Side-chain changes in a nanobody against TusB

The target was the sulfurtransferase complex subunit TusB from Pseudomonadota: MLHIINKATPDASLEQCRTLIDPQQDAVLLMADGVLSALASYAYWPQSLAVFALSRDIEARAINAYLAPHIQIIDDAGFVALTEQHAQSISW

The starting binder was this nanobody, numbered sequentially along its chain: QVQLQESGGGLVQAGGSLRLSCAKSGRTLSVKIMGWFRQAPGKEREFVAAIRWSDGSTNYADSVKGRFTILRDKGMNTAYLQMNSLEPEDTAVYYCAATLALQMPENHFTFWGQGTQVTVSS

A model of the two together, with the target as the first chain:
């Protein structure tokens, strides 16, 4: 399952997302304002999860230097490959 | 989707050499970094080497520096691990791995091969 965070999602909805994640089979994709949850100051996503962020959304917000170190930055080709790897996706 | 297929493992005497191959298929343009990991019986999987697909820049674990070389052939969509001066401690299952990440990830590669056994006898 691919869990997509594409906005400044409320804390209650993010907590519901984390409850549903299978850390061995699921991944998180941060895009648009959702990339703000990747900031190291929030420490929101555990290091055990595969968490990706779109490079264009990171660059547009000038937050490259402030990301938690385990966040994997991907480009548009990586986005397509990630969405094809997961049979289902859900947006939060 | 990206698939990875390893080959080239086997039995070799200490001091010998092997070359492992890993062919990628599917959405190969999305792959930014390829690497090799290994897992000996009863131990955790450990990083061996990685290569950036675009410019060929490399990273190695300290335990293999000077003995192992990671190479790529962009036309064949294949990464190689040339292993020289092999020691019994290099005995492990070797896994090819690939990532979509633009920089070397700390904790997770996205795609994994099935593994190939390398056994180094005394």
């Amino acid at each position: 399952m691919l869990h997509i965070i594409n906005k400044a999602t409320p804390d209650a909805s993010l907590e519901q997302c984390r409850t549903l994640i299978d850390p061995q089979q699921d991944a998180v994709l941060l895009m648009a304002d959702g990339v703000l949850s990747a900031l190291a100051s929030y420490a929101y996503w555990p290091q055990s999860l595969a968490v990706f962020a779109l490079s264009r959304d990171i660059e547009a917000r000038a937050i490259n230097a402030y990301l938690a170190p385990h966040i994997q930055i991907i480009d548009d080709a990586g986005f397509v490959a990630l969405t094809e790897q997961h049979a289902q996706s859900i947006s939060w | 989707q990206v698939q990875l297929q390893e080959s080239g493992g086997g039995l070799v005497q200490a001091g010998g050499s092997l070359r492992l191959s890993c062919a990628k298929s599917g959405r190969t343009l999305s792959v930014k970094i390829m690497g090799w990991f290994r897992q000996a019986p009863g131990k955790e999987r450990e990083f061996v080497a990685a290569i950036r697909w675009s410019d060929g820049s490399t990273n190695y674990a300290d335990s293999v520096k000077g003995r192992f070389t990671i190479l790529r052939d962009k036309g064949m969509n294949t990464a190689y691990l040339q292993m020289n001066s092999l020691e019994p401690e290099d005995t492990a299952v070797y896994y090819c791995a690939a990532t979509l990440a633009l920089q070397m990830p700390e904790n997770h590669f996205t795609f994994w091969g099935q593994g190939t056994q390398v056994t180094v006898s005394s």

Nothing was measured at the bench; every structure and every effect on binding was computed.

1. The first variant combined Leu100Met and Asn107Ile in the binder's CDR3 loop. Leu100 had rested against Gly78, Ala81 and Leu82 on a target helix, and Asn107 had hydrogen-bonded to the backbone of target Gln47. With both changes, the modeled complex seemed more loosely bound, so the starting design remained the parent sequence. Met100 traded target Ala81 for Phe52, while Ile107 only grazed Gln47. The lost hydrogen bond may have mattered, but neither change was tested alone.

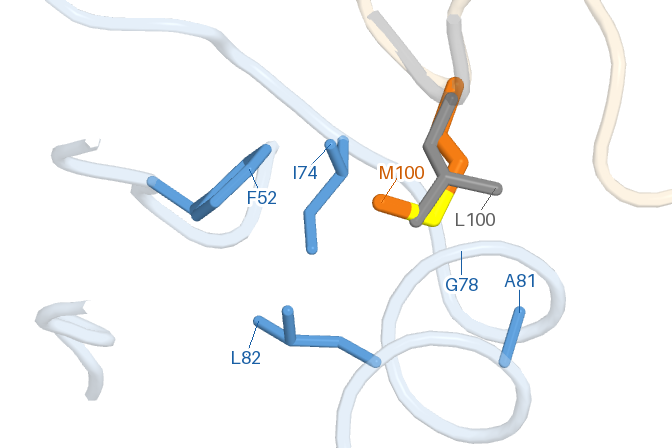
Leu100Met, with the old side chain in gray, the new in orange, and target residues including Phe52, Gly78 and Leu82 in blue. Throughout, dashed lines are the polar contacts of just the one model drawn; some don't hold up in repeat predictions, and the text doesn't count them.

2. Leu100Ile changed the same helix-facing residue on its own. In the model, it appeared to enhance binding, and it was carried forward. Ile100 kept target Gly78 and Leu82, gave up Ala81, and reached Phe52 and Ile74 on the target's strands. Branching closer to the backbone probably suited this hydrophobic patch, at least with the loop as it then stood.

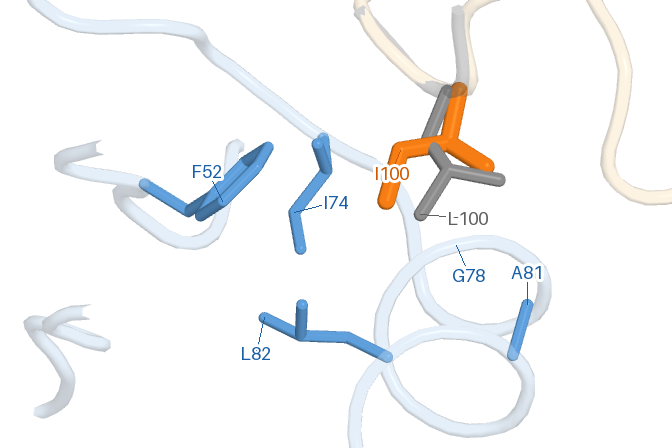
Leu100Ile among target Phe52, Ile74, Gly78, Ala81 and Leu82.

3. Phe111Met replaced a CDR3 ring that had lain against target Gln85. Its predicted effect on binding was unfavorable, and Phe111 stayed. Methionine found no lasting partner, and binder Pro105, Glu106 and His108 also lost contacts, although binder Gln103 gained hydrogen bonds to the target backbone. The ring may have helped position the whole loop.

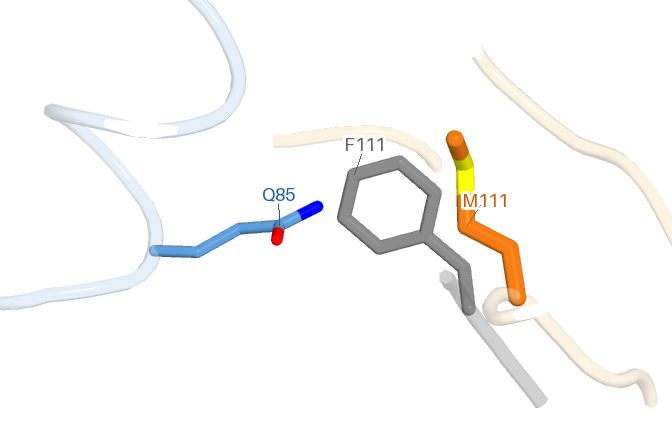
Phe111Met beside target Gln85.

4. Lys32Tyr in CDR1 came with Ile100Leu, Leu102Ile and His108Arg in CDR3. Lys32 had formed a salt bridge with target Asp75, Ile100 had occupied the hydrophobic patch, Leu102 had lain along target Ile73 to Asp75, and His108 had hydrogen-bonded to target Ser48 and Gln72. What these changes produced was far weaker predicted binding, and they were dropped. The model could not place the binder reliably. Losing the salt bridge was one plausible cause among several.

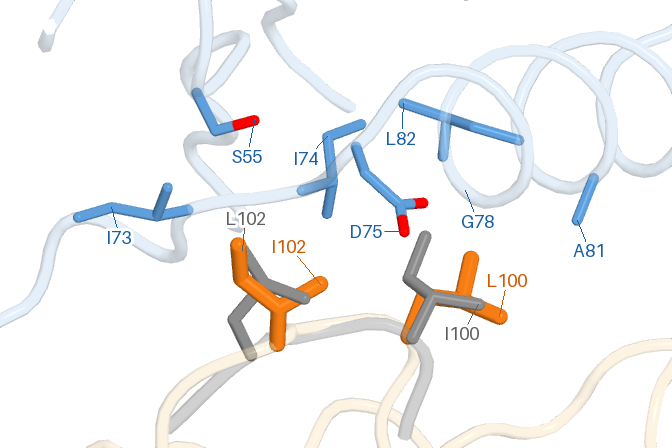
Ile100Leu and Leu102Ile near target Ile73, Ile74, Asp75 and Leu82.

5. Ala101Tyr put a large ring where a CDR3 methyl group had touched target Gln72. This variant showed greatly reduced binding in the prediction and was set aside. No dependable bound arrangement emerged, possibly because there was too little room for tyrosine against the target strand.

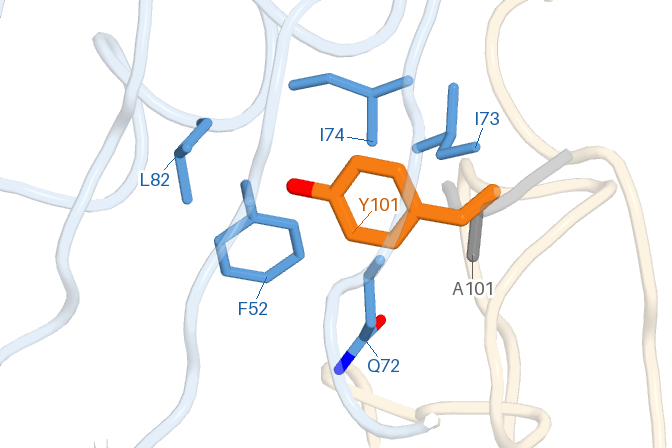
Ala101Tyr laid onto the earlier design's pose, near target Phe52, Gln72 and Ile74.

6. His108Asn altered a residue that had hydrogen-bonded to the backbone of target Ser48 and, through its own backbone, to target Gln72. The variant was predicted to bind about as tightly as the parent sequence, which was retained. Asn108 merely brushed Gln72, suggesting that those hydrogen bonds had contributed little.

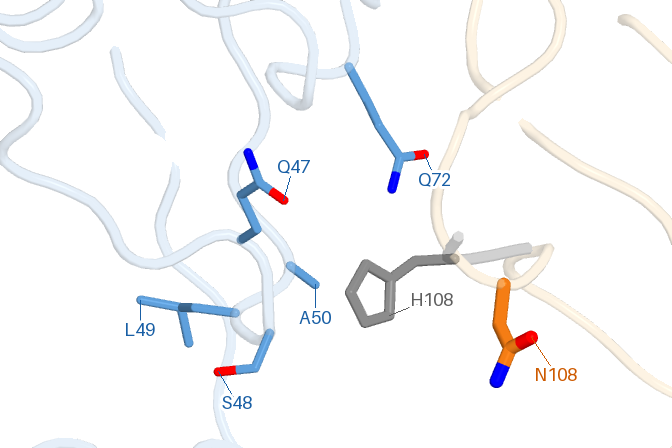
His108Asn near target Ser48, Ala50 and Gln72.

7. Pro105Arg and His108Phe came together. Pro105 had leaned on target Gln72, and His108 still had its bonds to target Ser48 and Gln72. With this pair, the modeled complex seemed more tightly bound, and the variant became the parent sequence. Arg105 lay against target Pro69 and hydrogen-bonded to its backbone, while Phe108 covered target His70 and Gln72. Binder Gln103 also bonded to the backbone of target Ile71 and Ile73, though binder Leu102 and Glu106 lost some packing. The loop may have settled better along the strand, but the credit could not be divided.

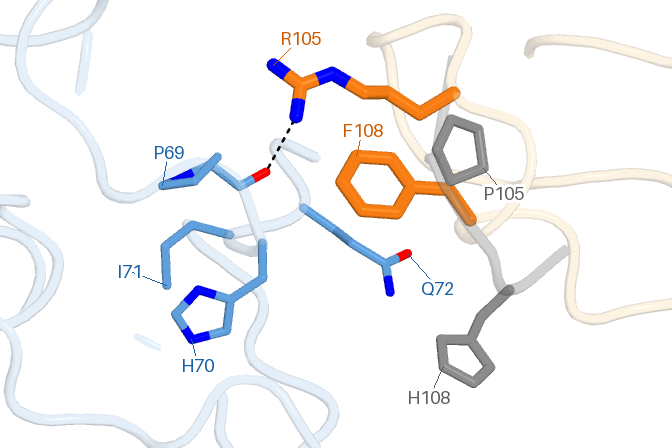
His108Phe and Pro105Arg near target Pro69 to Gln72, with the earlier binder laid onto the variant's pose.

8. Ile100Leu restored leucine where isoleucine now touched target Phe52, Ile74 and Gly78. As modeled, it appeared to leave binding unaffected, so Ile100 stayed. Leu100 rested on target Ala81 instead. Isoleucine's earlier advantage apparently depended on the rest of the loop.

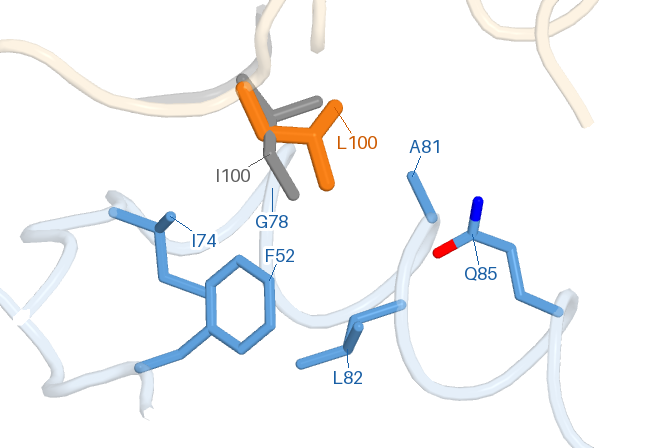
Ile100Leu near target Phe52, Ile74, Gly78 and Ala81.

9. This variant carried Arg27Ser and Ser30Gly in CDR1, plus Ala101Leu and Arg105His. Arg27 had touched target Val80 and formed a salt bridge with target Glu84; the others had contacted target Ala77, Gln72 and Pro69, respectively. The computed effect on binding was strongly unfavorable, and nothing was kept. The binder's placement became uncertain. Crowding at position 101 would echo Ala101Tyr, but removing the arginines could also have contributed.

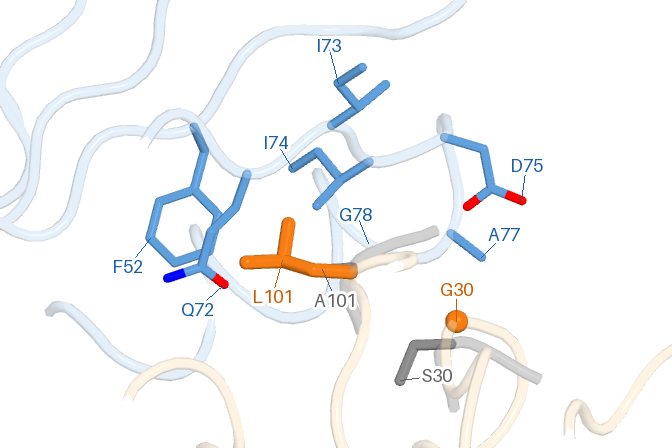
Ala101Leu and Ser30Gly laid onto the earlier design's pose, near target Gln72, Ile74 and Ala77.

10. Leu29Ala, Ser30Gly, Thr99Ser and Phe108Leu each made a residue smaller. Ser30 had sat against target Ala77, which Leu29 only grazed; Thr99 had skimmed target Gln72, and Phe108 had covered target His70 and Gln72. What they produced was essentially unaltered predicted binding, and the parent sequence stood. Leu108 kept Gln72, the other three made little or no contact, and binder Phe111 picked up target Ala81. These positions seemed tolerant, although opposing effects could have canceled.

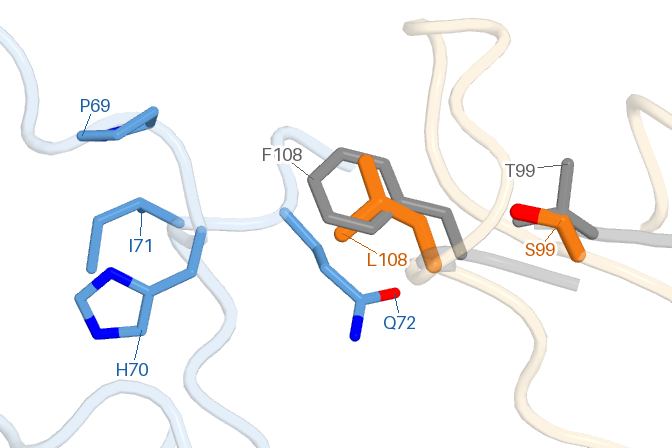
Phe108Leu and Thr99Ser beside target Pro69, His70, Ile71 and Gln72.

11. Ile100Asn and Arg105Glu replaced the residue on the hydrophobic patch and the one bonded to target Pro69. This variant showed sharply reduced predicted binding and was discarded. It had no trustworthy position on the target. Either change could have been responsible, since asparagine is poorly suited to a greasy surface and charged glutamate cannot donate a hydrogen bond to a backbone carbonyl.

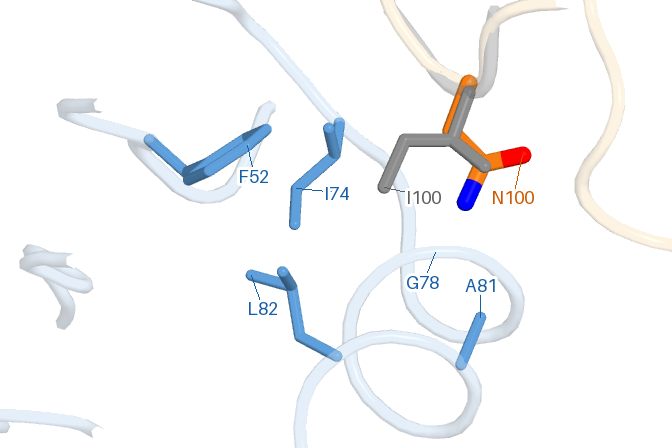
Ile100Asn laid onto the earlier design's pose, among target Phe52, Ile74, Gly78 and Leu82.

12. Gln103Thr shortened a CDR3 side chain that had lain against target Ile73 and hydrogen-bonded to the backbone of target Ile71 and Ile73. The variant was expected to bind less tightly than the parent sequence, so Gln103 remained. Thr103 made no persistent contact, and binder Ala101 lost touch with target Gln72. Threonine was probably too short to reach the strand as glutamine's amide had.

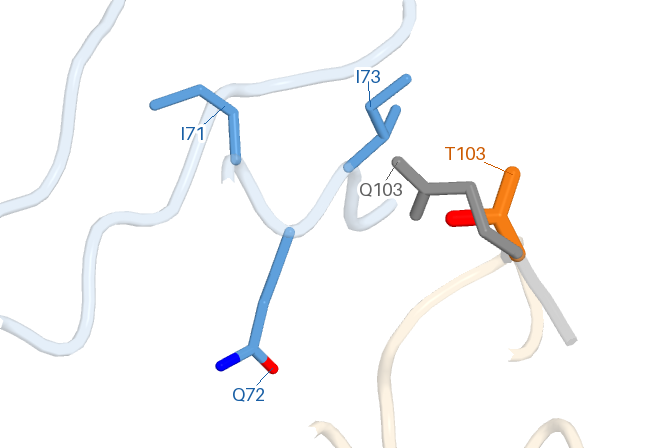
Gln103Thr beside target Ile71, Gln72 and Ile73.

13. Thr110Asn changed a CDR3 residue that had no regular contact with the target. With it, the modeled complex seemed just as tightly bound, and the parent sequence was retained. Asn110 did form a hydrogen bond to target Gln72. Such a bond may add little when it merely replaces bonds to water.

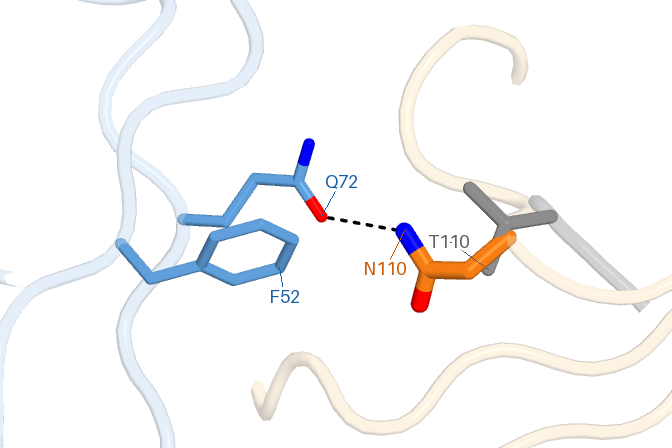
Thr110Asn near target Phe52 and Gln72.

14. Gln103Arg and Phe108His replaced the amide bonded to target Ile71 and Ile73 and the ring over target His70 and Gln72. In the model, they appeared to impair binding severely, and neither was kept. Arg103 still touched Ile73 but bonded to the backbone of target Asn64. His108 bonded to the backbone of target Pro69, while binder Arg105 lost its bond there. The new bonds apparently did not make up for the old, consistent with Gln103Thr.

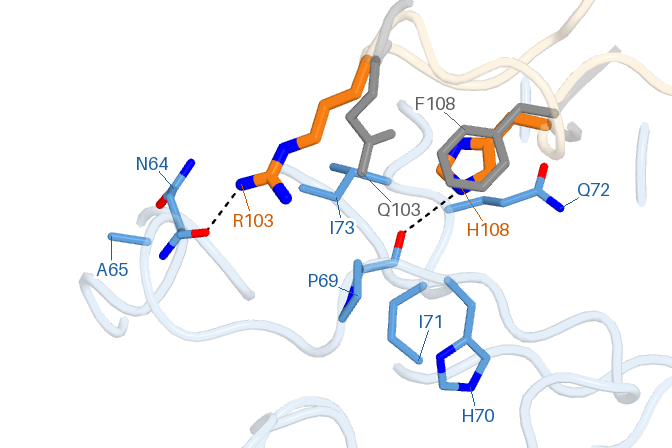
Gln103Arg and Phe108His near target Asn64, Pro69, Gln72 and Ile73.

15. Leu29Val and Ser30Arg changed residues beside target Ala77, while Arg105Ile and Phe108Asp changed those on target Pro69, His70 and Gln72. The predicted effect on binding was highly unfavorable, leaving the parent sequence in place. No convincing complex formed, so contacts could not explain the result. Added bulk at position 30 and charge at 108 were both possible causes.

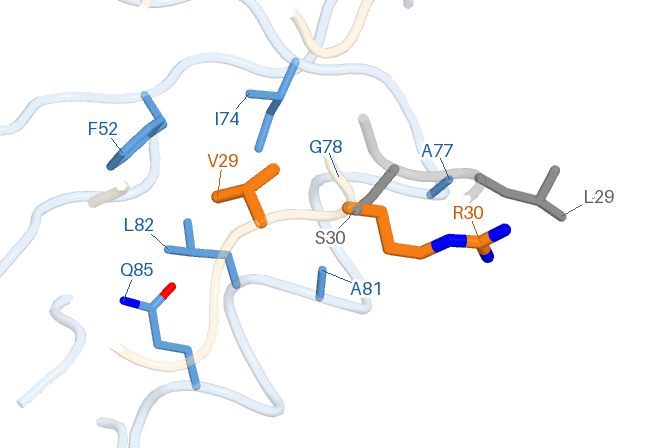
Ser30Arg and Leu29Val near target Ala77, Gly78, Ala81 and Leu82.

16. Arg27Gly, Lys32Tyr, Ile100Glu and Gln103Lys replaced the salt-bridge partners of target Glu84 and Asp75, the residue on the hydrophobic patch, and the strand-binding amide. What they produced was much weaker computed binding, and all were dropped. The model found no reliable way to seat the binder. Lost charge pairing and a carboxylate facing nonpolar residues were likely burdens.

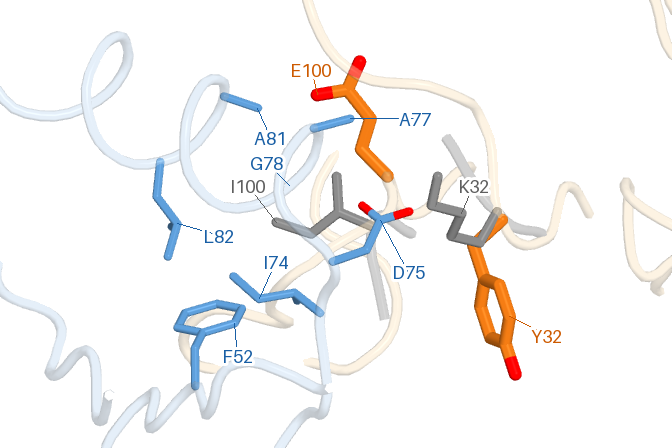
Lys32Tyr and Ile100Glu laid onto the earlier design's pose, near target Phe52, Ile74 and Asp75.

17. Leu102Pro, Gln103Glu, Arg105Tyr and Phe111Tyr all fell in CDR3. Leu102 had paired backbone to backbone with target Ile73, Gln103 had bonded to the same strand, and Arg105 and Phe111 had met target Pro69 and Gln85. The variant showed far poorer predicted binding and was not adopted. Its position on the target was unresolved. Proline restricts the backbone and lacks an amide hydrogen, so it may have disrupted the pairing, though its effect was not isolated.

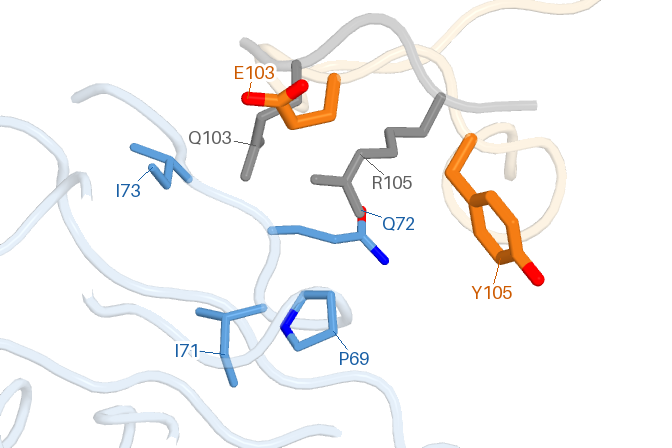
Gln103Glu and Arg105Tyr laid onto the earlier design's pose, beside target Pro69, Ile71, Gln72 and Ile73.

18. Thr28Ile changed a CDR1 residue with no stable partner on the target. The variant was predicted to bind about as tightly as the parent sequence, and Thr28 stayed. Ile28 found no partner either, so its extra hydrophobic surface presumably went unused.

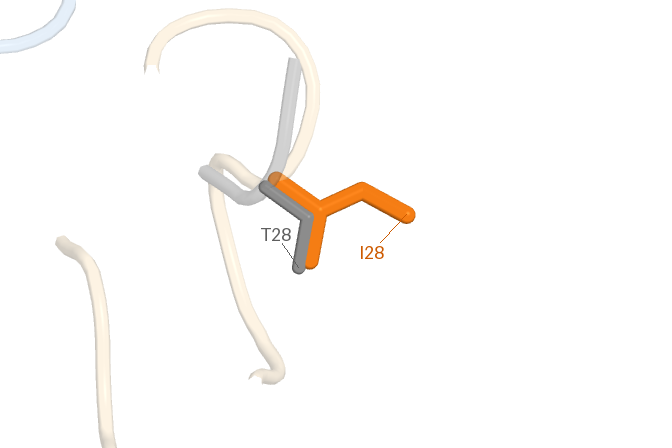
Thr28Ile, with no target residue close enough to be drawn.

19. Ile33Ala in CDR1 joined Ile100Leu, Leu102Phe and Thr110Asn. Ile33 and Thr110 had made no lasting contact, Ile100 had touched target Phe52, Ile74 and Gly78, and Leu102 had paired with target Ile73. With these changes, the modeled complex seemed more tightly bound, and all four were kept. Phe102 preserved the backbone bond and spread over target Ser55, Ile73, Ile74 and Asp75. Leu100 met target Gly78, Ala81 and Leu82, Asn110 bonded to target Gln72, and Ala33 stayed out of the interface. Because Ile100Leu and Thr110Asn had each been neutral alone, the broader ring was a plausible contributor, but Ile33Ala or a combined effect could not be excluded.

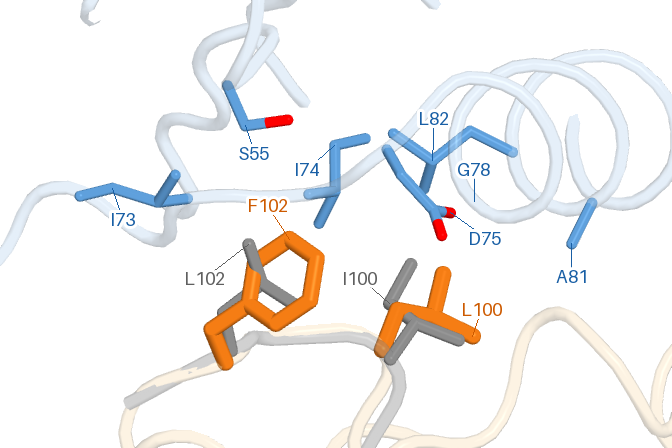
Ile100Leu and Leu102Phe near target Ser55, Ile73, Asp75, Gly78 and Leu82.

That variant was the best overall, with a confidently modeled interface and far better predicted binding than the starting design. It differed from the start by Ile33Ala, Leu102Phe, Pro105Arg, His108Phe and Thr110Asn, position 100 having returned to leucine.

Its sequence was: QVQLQESGGGLVQAGGSLRLSCAKSGRTLSVKAMGWFRQAPGKEREFVAAIRWSDGSTNYADSVKGRFTILRDKGMNTAYLQMNSLEPEDTAVYYCAATLAFQMRENFFNFWGQGTQVTVSS

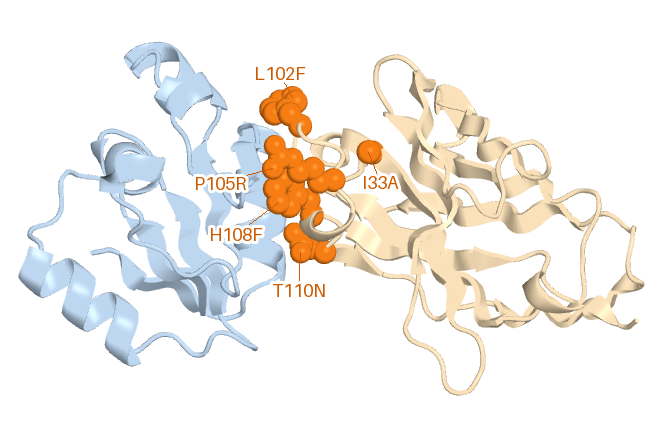
The whole final complex, with the target in pale blue, the binder in pale orange, and side chains that differ from the start as orange spheres.

What the predictions favored against TusB was a CDR3 loop fitted along the target's Pro69 to Asp75 stretch and against the neighboring helix. Binder positions 100 to 103 formed the core: leucine or isoleucine at 100 for the hydrophobic patch, a small alanine at 101, a hydrophobic residue such as phenylalanine at 102 with its backbone paired to target Ile73, and glutamine at 103 to reach the target backbone. Arg105 and Phe108 were favored as a pair, although position 108 showed some tolerance, and phenylalanine was preferred to methionine at 111. In CDR1, Arg27 and Lys32 supplied positive charges for target Glu84 and Asp75, though neither was changed alone.

The predictions argued against bulk at binder position 101 and against replacing Gln103. Less certainly, because they came only in combinations, polar or charged residues at 100, proline at 102, acidic residues at 105 or 108, and loss of the CDR1 salt bridges were also disfavored.